Client: The target is regulatory protein GemA: MPRQAASHRNAELAQIHIAKTQLGMEDDAYRNILWTIGRVRSSKDLDWAGRKRVLDHMRACGWKPERKRDPAGTALADDAQSRKIRAIWLALHDAGVVRNASEQSLLAYVKRQTGVAALDWLKMDQASKVIEALKRWAARSGVMLES

The starting minibinder is: PSRRERRERLLREFLRLMRRVLRARGDSDAESDVEAVVMAAIDTDDEDKYERYVRVLLVEARKYANSEREFDLLRRALQ

Modelled complex:
């Protein structure tokens, strides 16, 4: 049945994309995986065996396809939390504490703190933890933050 | 309308908007990936999978949106 095959393909492609996102994988690294593991340049060209091999590789990289929900922390961070994270980062840079103010540098810090490589992917509790870590760093460094 | 019907309507509107953004960039690979995630989100009964699909769509919207206004339009289409 063609619809069942398309549904499985869509679900597998979605899982691959979820894994890429949750691992914080850069586009270049992702393209390398598609080529080295899947022998294609685009995920749309993966056959069933290729999709399975790529998914297996993502799991070997540490991707966990299912995680028990934490009731306190499942909602995504709101815009205010994201803005606060960015504001503190810039304040630390303006004070000379952080050498590199780029988005990439901020996301690397966030990834080290939470395992999540995009601010829009953070849950509210993760964002709160990042904010508190940044506030503590500012305090240790003598940086005054606006509330 | 049922929760499933409402979600499908919102996801199709998101896909419509996102296709315009991605086609303007000429990125057919990204368009195909986003379509797969949207269709998987429409098809699933699993709330945890649905939540994960929506998160991925928001990441893609942030990545490809040309402005905060365009991102806000995409985000509101997902709710």
């Amino acid at each position: 049945m063609p619809r069942q095959a398309a549904s499985h393909r869509n679900a597998e492609l979605a899982q691959i994309h979820i894994a890429k996102t949750q691992l914080g994988m850069e586009d270049d690294a992702y393209r390398n995986i598609l080529w080295t593991i899947g022998r294609v340049r685009s995920s749309k060209d993966l056959d069933w065996a290729g999709r399975k091999r790529v998914l297996d590789h993502m799991r070997a990289c540490g991707w966990k396809p299912e995680r028990k929900r934490d009731p306190a922390g499942t909602a995504l961070a709101d815009d205010a939390q994201s803005r606060k994270i960015r504001a503190i980062w810039l304040a630390l840079h303006d004070a000379g504490v952080v050498r590199n103010a780029s988005e990439q540098s901020l996301l690397a810090y966030v990834k080290r703190q939470t395992g999540v490589a995009a601010l829009d992917w953070l849950k509210m509790d993760q964002a709160s933890k990042v904010i508190e870590a940044l506030k503590r760093w500012a305090a240790r460094s003598g940086v005054m933050l606006e509330s | 309308p049922s929760r499933r019907e409402r979600r499908e309507r919102l996801l199709r509107e998101f896909l419509r908007l996102m296709r315009r953004v991605l086609r303007a960039r000429g990125d057919s690979d990204a368009e195909s990936d986003v379509e797969a995630v949207v269709m998987a989100a429409i098809d699933t009964d699993d709330e945890d999978k649905y939540e994960r699909y929506v998160r991925v769509l928001l990441v893609e919207a942030r990545k490809y949106a040309n402005s905060e206004r365009e991102f806000d339009l995409l985000r509101r289409a997902l709710q």

Consultant: All structures and binding outcomes here are computed predictions, not experimental measurements.

Client: What do the binder substitutions V37I and E60S do in the first round?

Consultant: V37, in helix 2, rests against GemA's A14 and H17, while E60, in helix 3, hydrogen-bonds to that histidine. Predicted binding is essentially unchanged, so the starting design remains the baseline. I37 keeps both contacts and S60 has no steady partner, suggesting the hydrogen bond is dispensable.

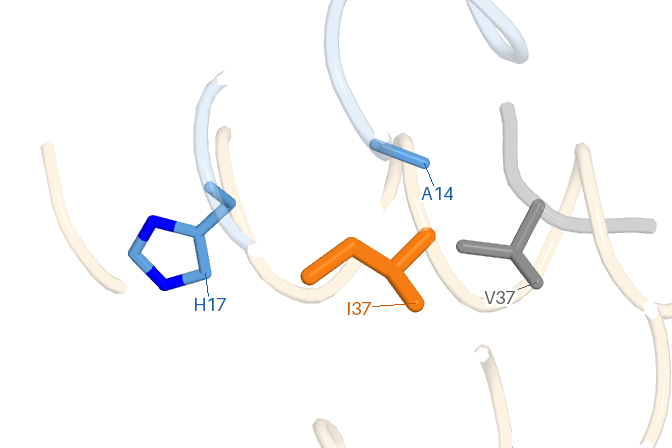
V37I beside GemA's A14 and H17, with the old side chain gray, the new one orange and target residues blue. Each close-up shows one of several predicted models, with close polar atoms joined by dashes; the text goes by what most predictions agree on, which may be fewer bonds.

Client: What about E60R alone?

Consultant: This replaces the same glutamate against GemA's H17. The calculation disfavors it and cannot place the binder confidently. A long, positive side chain may sit poorly near the target's K20.

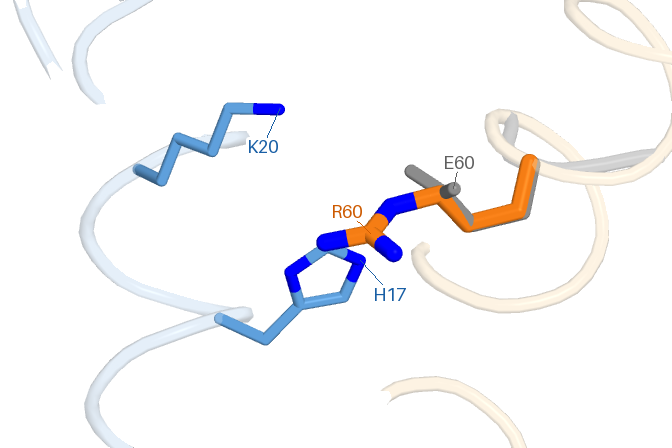
E60R overlaid on the earlier pose, near GemA's H17 and K20.

Client: And E51S with R62S?

Consultant: In helix 3, E51 grazes GemA's R69 and T74, and R62 forms a salt bridge with its D120. Predicted binding is reduced. No reliable pose emerges; losing the bridge could matter, but neither substitution is isolated.

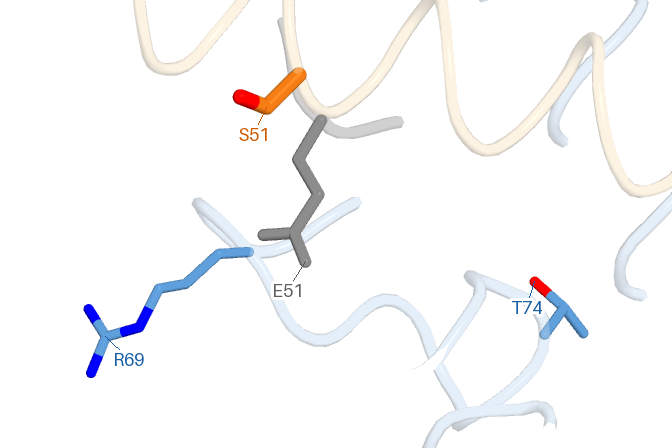
E51S near GemA's R69 and T74.

Client: How does V56L with R62A fare?

Consultant: V56 nestles against GemA's I18 and W121, and R62 again gives up its bridge to the target's D120. Predicted binding is weaker, with an uncertain pose. Leucine may crowd that hydrophobic patch, or the missing charge pair may be responsible.

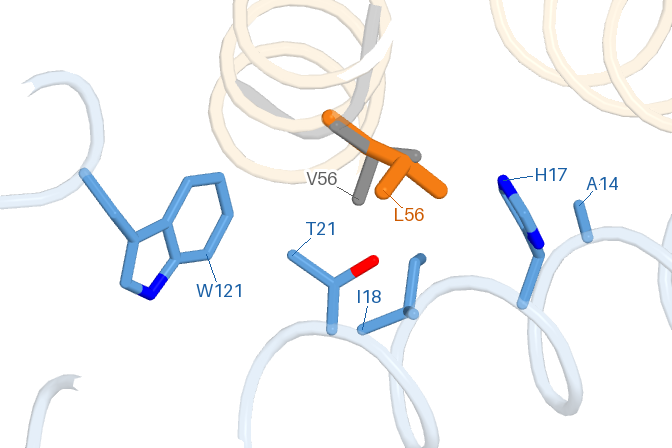
V56L overlaid on the earlier pose, among GemA's A14, H17, I18, T21 and W121.

Client: What happens with L58F and E60M?

Consultant: L58, in helix 3, brushes GemA's L76 and D120, and E60 hydrogen-bonds to its H17. Predicted binding is improved, making this the baseline. F58 has no steady partner, while M60 lies against the histidine. A flexible, nonpolar chain may suit that ring, though the credit cannot be divided.

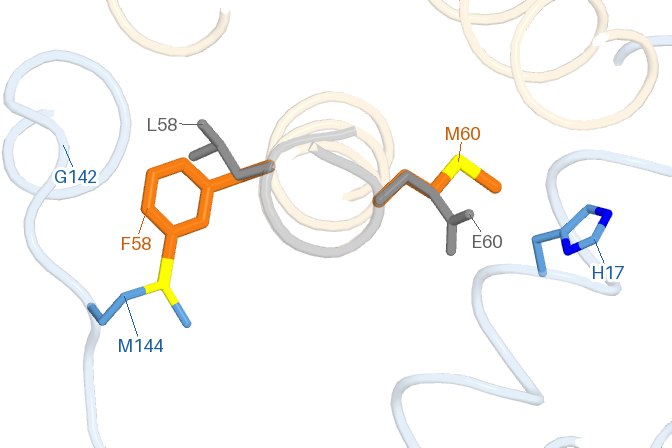
L58F and E60M with GemA's H17, G142 and M144, the old binder overlaid on the new pose.

Client: Next, S32K and D48I?

Consultant: S32, in helix 2, sits against GemA's K44; D48, in helix 3, has no consistent contact. Predicted binding is far weaker, and the placement is unreliable. Repulsion between the two lysines is plausible, although D48I may contribute.

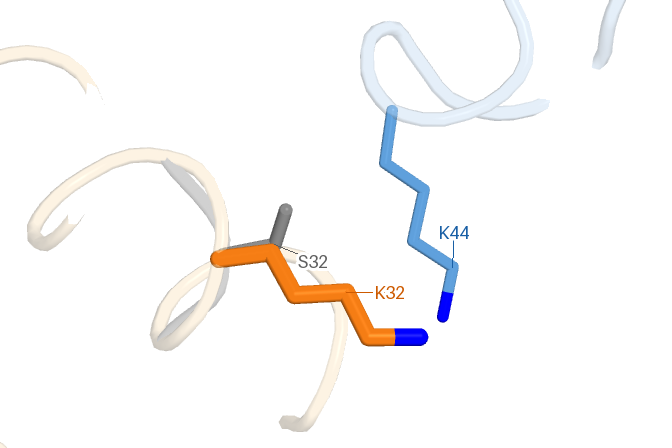
S32K overlaid on the earlier pose, beside GemA's K44.

Client: What of E47Q with E51K?

Consultant: Neither helix 3 glutamate steadily touches GemA in this baseline. The pair is disfavored by the calculation and yields no dependable pose. Lost contacts don't explain it, though added positive charge may be unwelcome at a site rich in lysine and arginine.

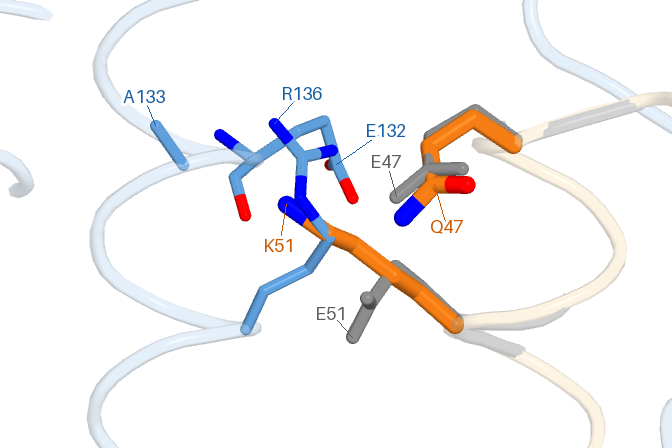
E47Q and E51K overlaid on the earlier pose, with GemA's E132, A133 and R136.

Client: And V59P with R75F?

Consultant: V59, in helix 3, lightly touches GemA's T21, and R75, in helix 4, currently has no stable partner. Predicted binding is reduced, leaving the pose in doubt. Proline lacks the backbone hydrogen that helical bonding needs, so it may distort helix 3, but R75F could also matter.

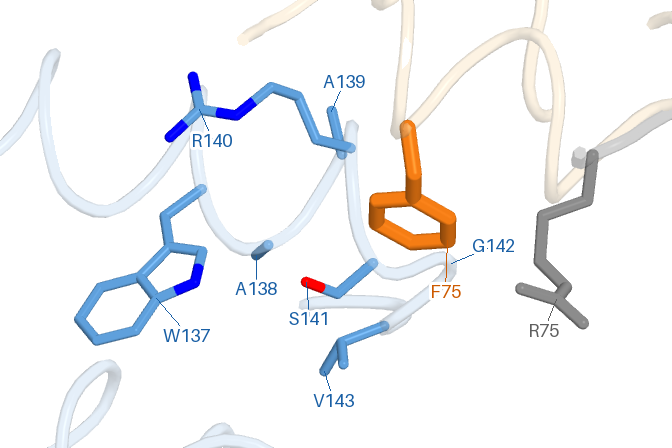
R75F overlaid on the earlier pose, near GemA's W137 through V143.

Client: How about S28E and R52Q?

Consultant: S28, in helix 2, skims GemA's K44. R52, in helix 3, contacts the target's I18 and E66 and hydrogen-bonds to its P65 backbone. Predicted binding is stronger, and both substitutions join the baseline. The binder shifts, with Q52 still against the isoleucine and E28 making no lasting contact. A shorter, neutral residue at 52 or a more negative binder may suit this basic surface.

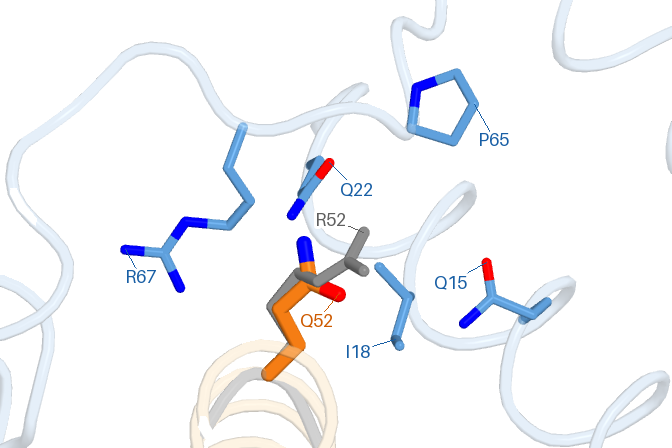
R52Q with GemA's Q15, I18, Q22, P65 and R67, the old binder overlaid on the new pose.

Client: What do A40F and M60F do?

Consultant: A40, in helix 2, just reaches GemA's N10, A11 and A14, while M60 leans on its H17. The calculation strongly disfavors the pair and finds no convincing placement. There is probably too little room for a rigid ring at one or both positions.

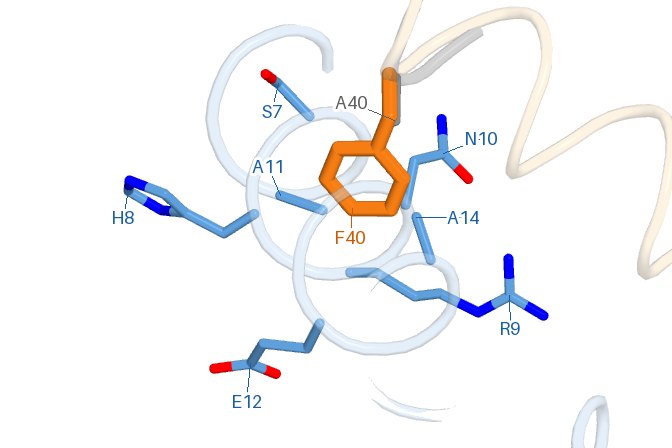
A40F overlaid on the earlier pose, beside GemA's N10, A11, A14 and their neighbors.

Client: And D29I by itself?

Consultant: D29, in helix 2, hydrogen-bonds to GemA's S42 and forms a salt bridge with its K44. Predicted binding is greatly reduced, with no trustworthy pose. Isoleucine can make neither interaction, so this lone substitution points to the aspartate as a polar anchor.

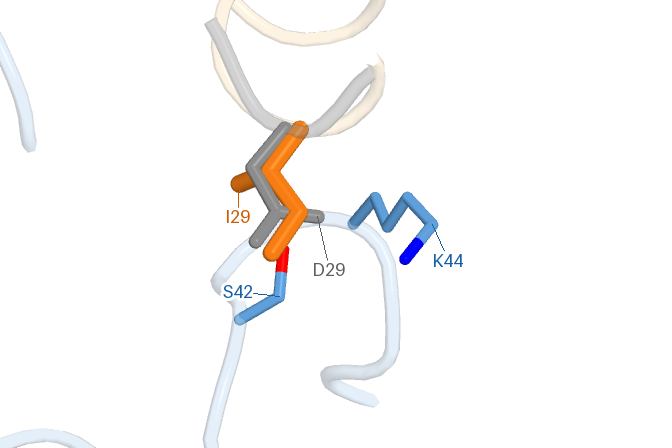
D29I overlaid on the earlier pose, facing GemA's S42 and K44.

Client: What about F58L, restoring the original leucine?

Consultant: F58 now lies against GemA's D120. The reversal is favored by the calculation and becomes the baseline. L58 only grazes that aspartate, which may be a poor neighbor for a bulky ring. This hints that E60M drove the earlier gain, although the background has since changed.

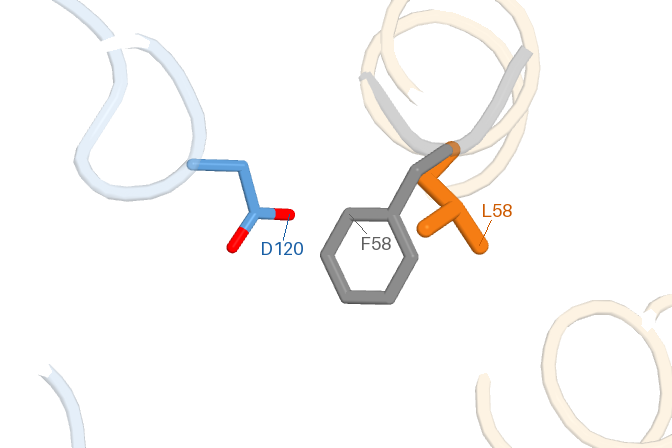
F58L near GemA's D120, the old binder overlaid on the new pose.

Client: How do A36F and E70L fare?

Consultant: A36, in helix 2, tucks against GemA's L13; E70, in helix 4, has no regular contact. Predicted binding is much weaker. F36 reaches the target's R9, L13 and K44, while L70 stays unengaged. The binder moves, separating its A40 from GemA's N10 and its R55 from GemA's W121. The ring probably disrupts a close fit, despite touching more residues.

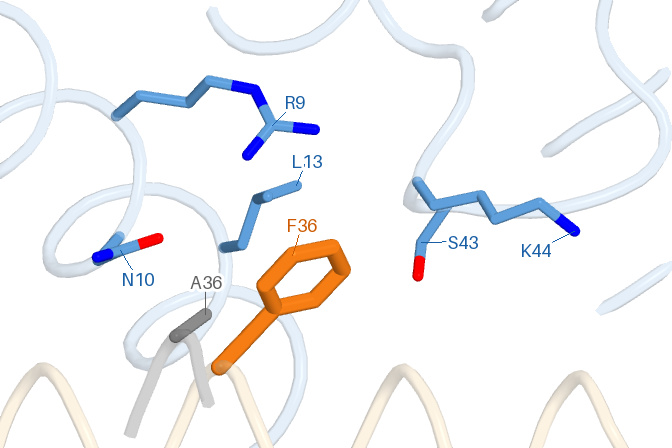
A36F among GemA's R9, N10, L13, S43 and K44.

Client: And R9E with K49L on the binder?

Consultant: The binder's R9, in helix 1, has no steady target contact, and K49, in helix 3, brushes GemA's R67. Predicted binding is improved, and both carry into the baseline. E9 remains unengaged and L49 just reaches the target's Q15. These contacts explain little; removing positive charge may ease repulsion.

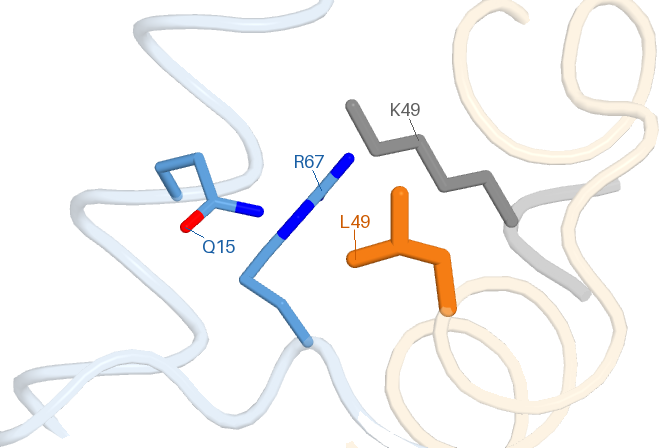
K49L near GemA's Q15 and R67.

Client: What follows from D48E and L49E?

Consultant: D48 skims GemA's loop at R67, K68 and R69, and L49 grazes its Q15. The calculation disfavors this pair. In a shifted pose, E48 forms a salt bridge with the target's K68 but also approaches its negative E66, while E49 has no stable partner. That repulsion or the lost leucine may outweigh the bridge.

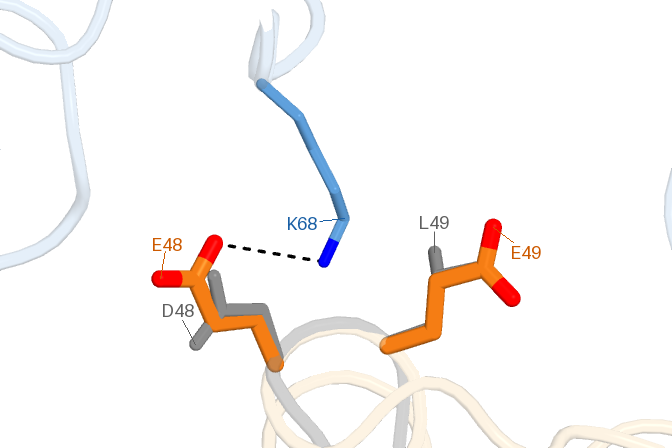
D48E and L49E near GemA's K68, the old binder overlaid on the new pose.

Client: What about E8R and S32A?

Consultant: E8, in helix 1, has no consistent contact, and S32 rests on GemA's K44. Predicted binding is about the same, so the baseline stands. R8 finds no partner and A32 keeps the lysine contact, suggesting that small size matters more there than the hydroxyl.

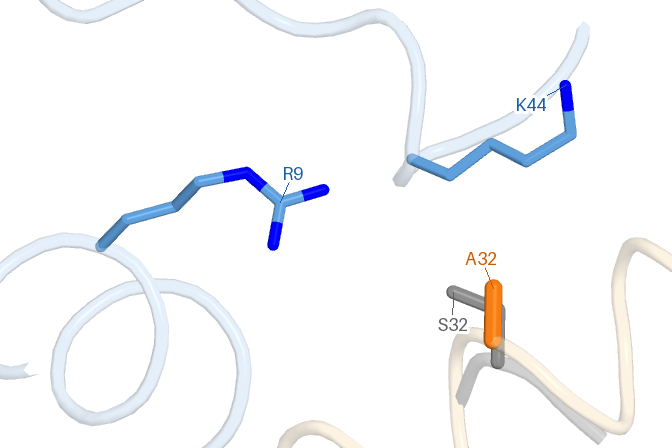
S32A beside GemA's R9 and K44.

Client: And the binder's R69E with D72E?

Consultant: Both sit in helix 4 without steady target contacts. Predicted binding is effectively unchanged, and neither is kept. The pose shifts, but neither glutamate engages GemA, so extra negative charge apparently doesn't help everywhere.

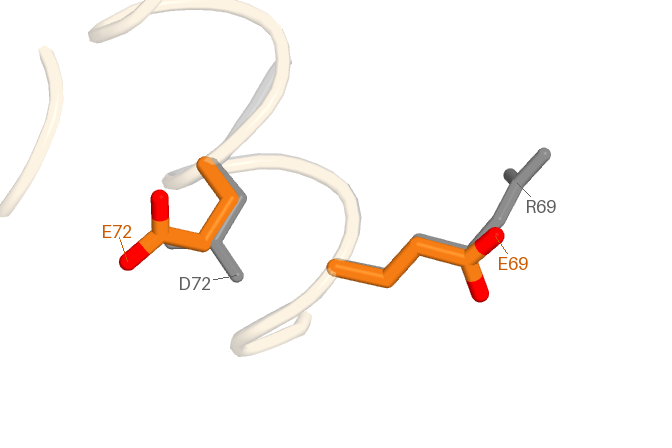
R69E and D72E, the old binder overlaid on the new pose, with no target residue close enough to draw.

Client: What does Y53M do?

Consultant: Y53, in helix 3, covers GemA's A14 and I18. Predicted binding is reduced. M53 retains only the alanine contact, and the binder shifts. Its D29 loses the bonds to GemA's S42 and K44, and its D33 trades a hydrogen bond with the target's H17 for a salt bridge with the target's R31. The broad ring likely helps hold the interface in register.

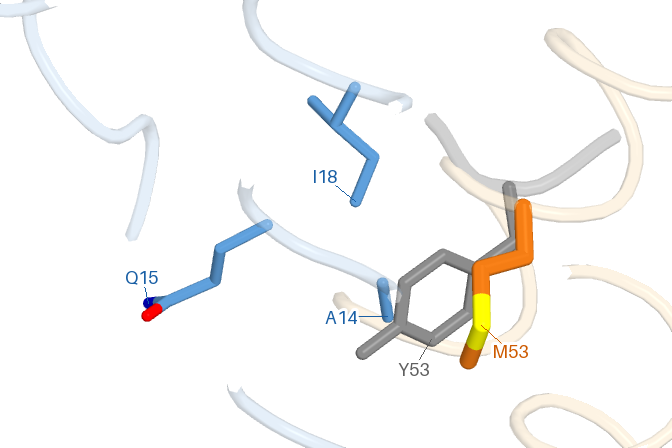
Y53M beside GemA's A14, Q15 and I18.

Client: Which design is best overall?

Consultant: The baseline carrying R9E, S28E, K49L, R52Q and E60M, whose predicted binding is far stronger than the start's, with a confidently modelled interface: PSRRERREELLREFLRLMRRVLRARGDEDAESDVEAVVMAAIDTDDEDLYEQYVRVLLVMARKYANSEREFDLLRRALQ

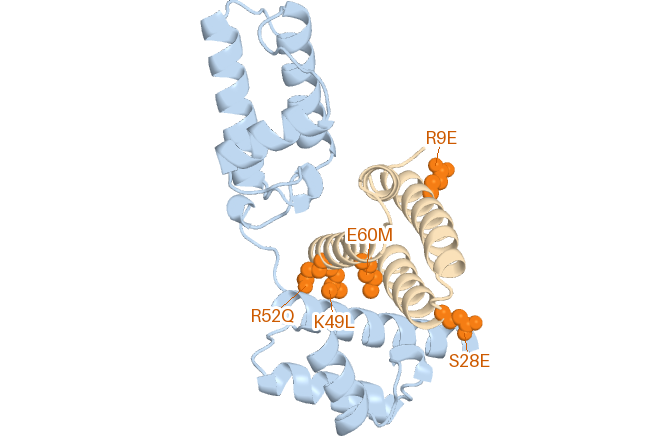
The final complex, with GemA pale blue, the binder pale orange and side chains that differ from the start as orange spheres.

Client: So what does GemA want from a binder?

Consultant: The predictions favor an interface built on binder helices 2 and 3. Single substitutions support an aspartate at 29, facing GemA's S42 and K44, and a broad aromatic at 53, over its A14 and I18. The model also places binder V37, V56 and M60 around the target's H17, with D33 hydrogen-bonding to it. Binder Q52 hydrogen-bonds to GemA's Q22, and binder R55 and L58 lie against its W121.

The predictions disfavor arginine at 60 and prefer leucine to phenylalanine at 58. Paired substitutions suggest, less certainly, keeping 32, 36 and 40 small, retaining arginine at 62, and avoiding proline in helix 3 or added positive charge near GemA's lysines and arginines.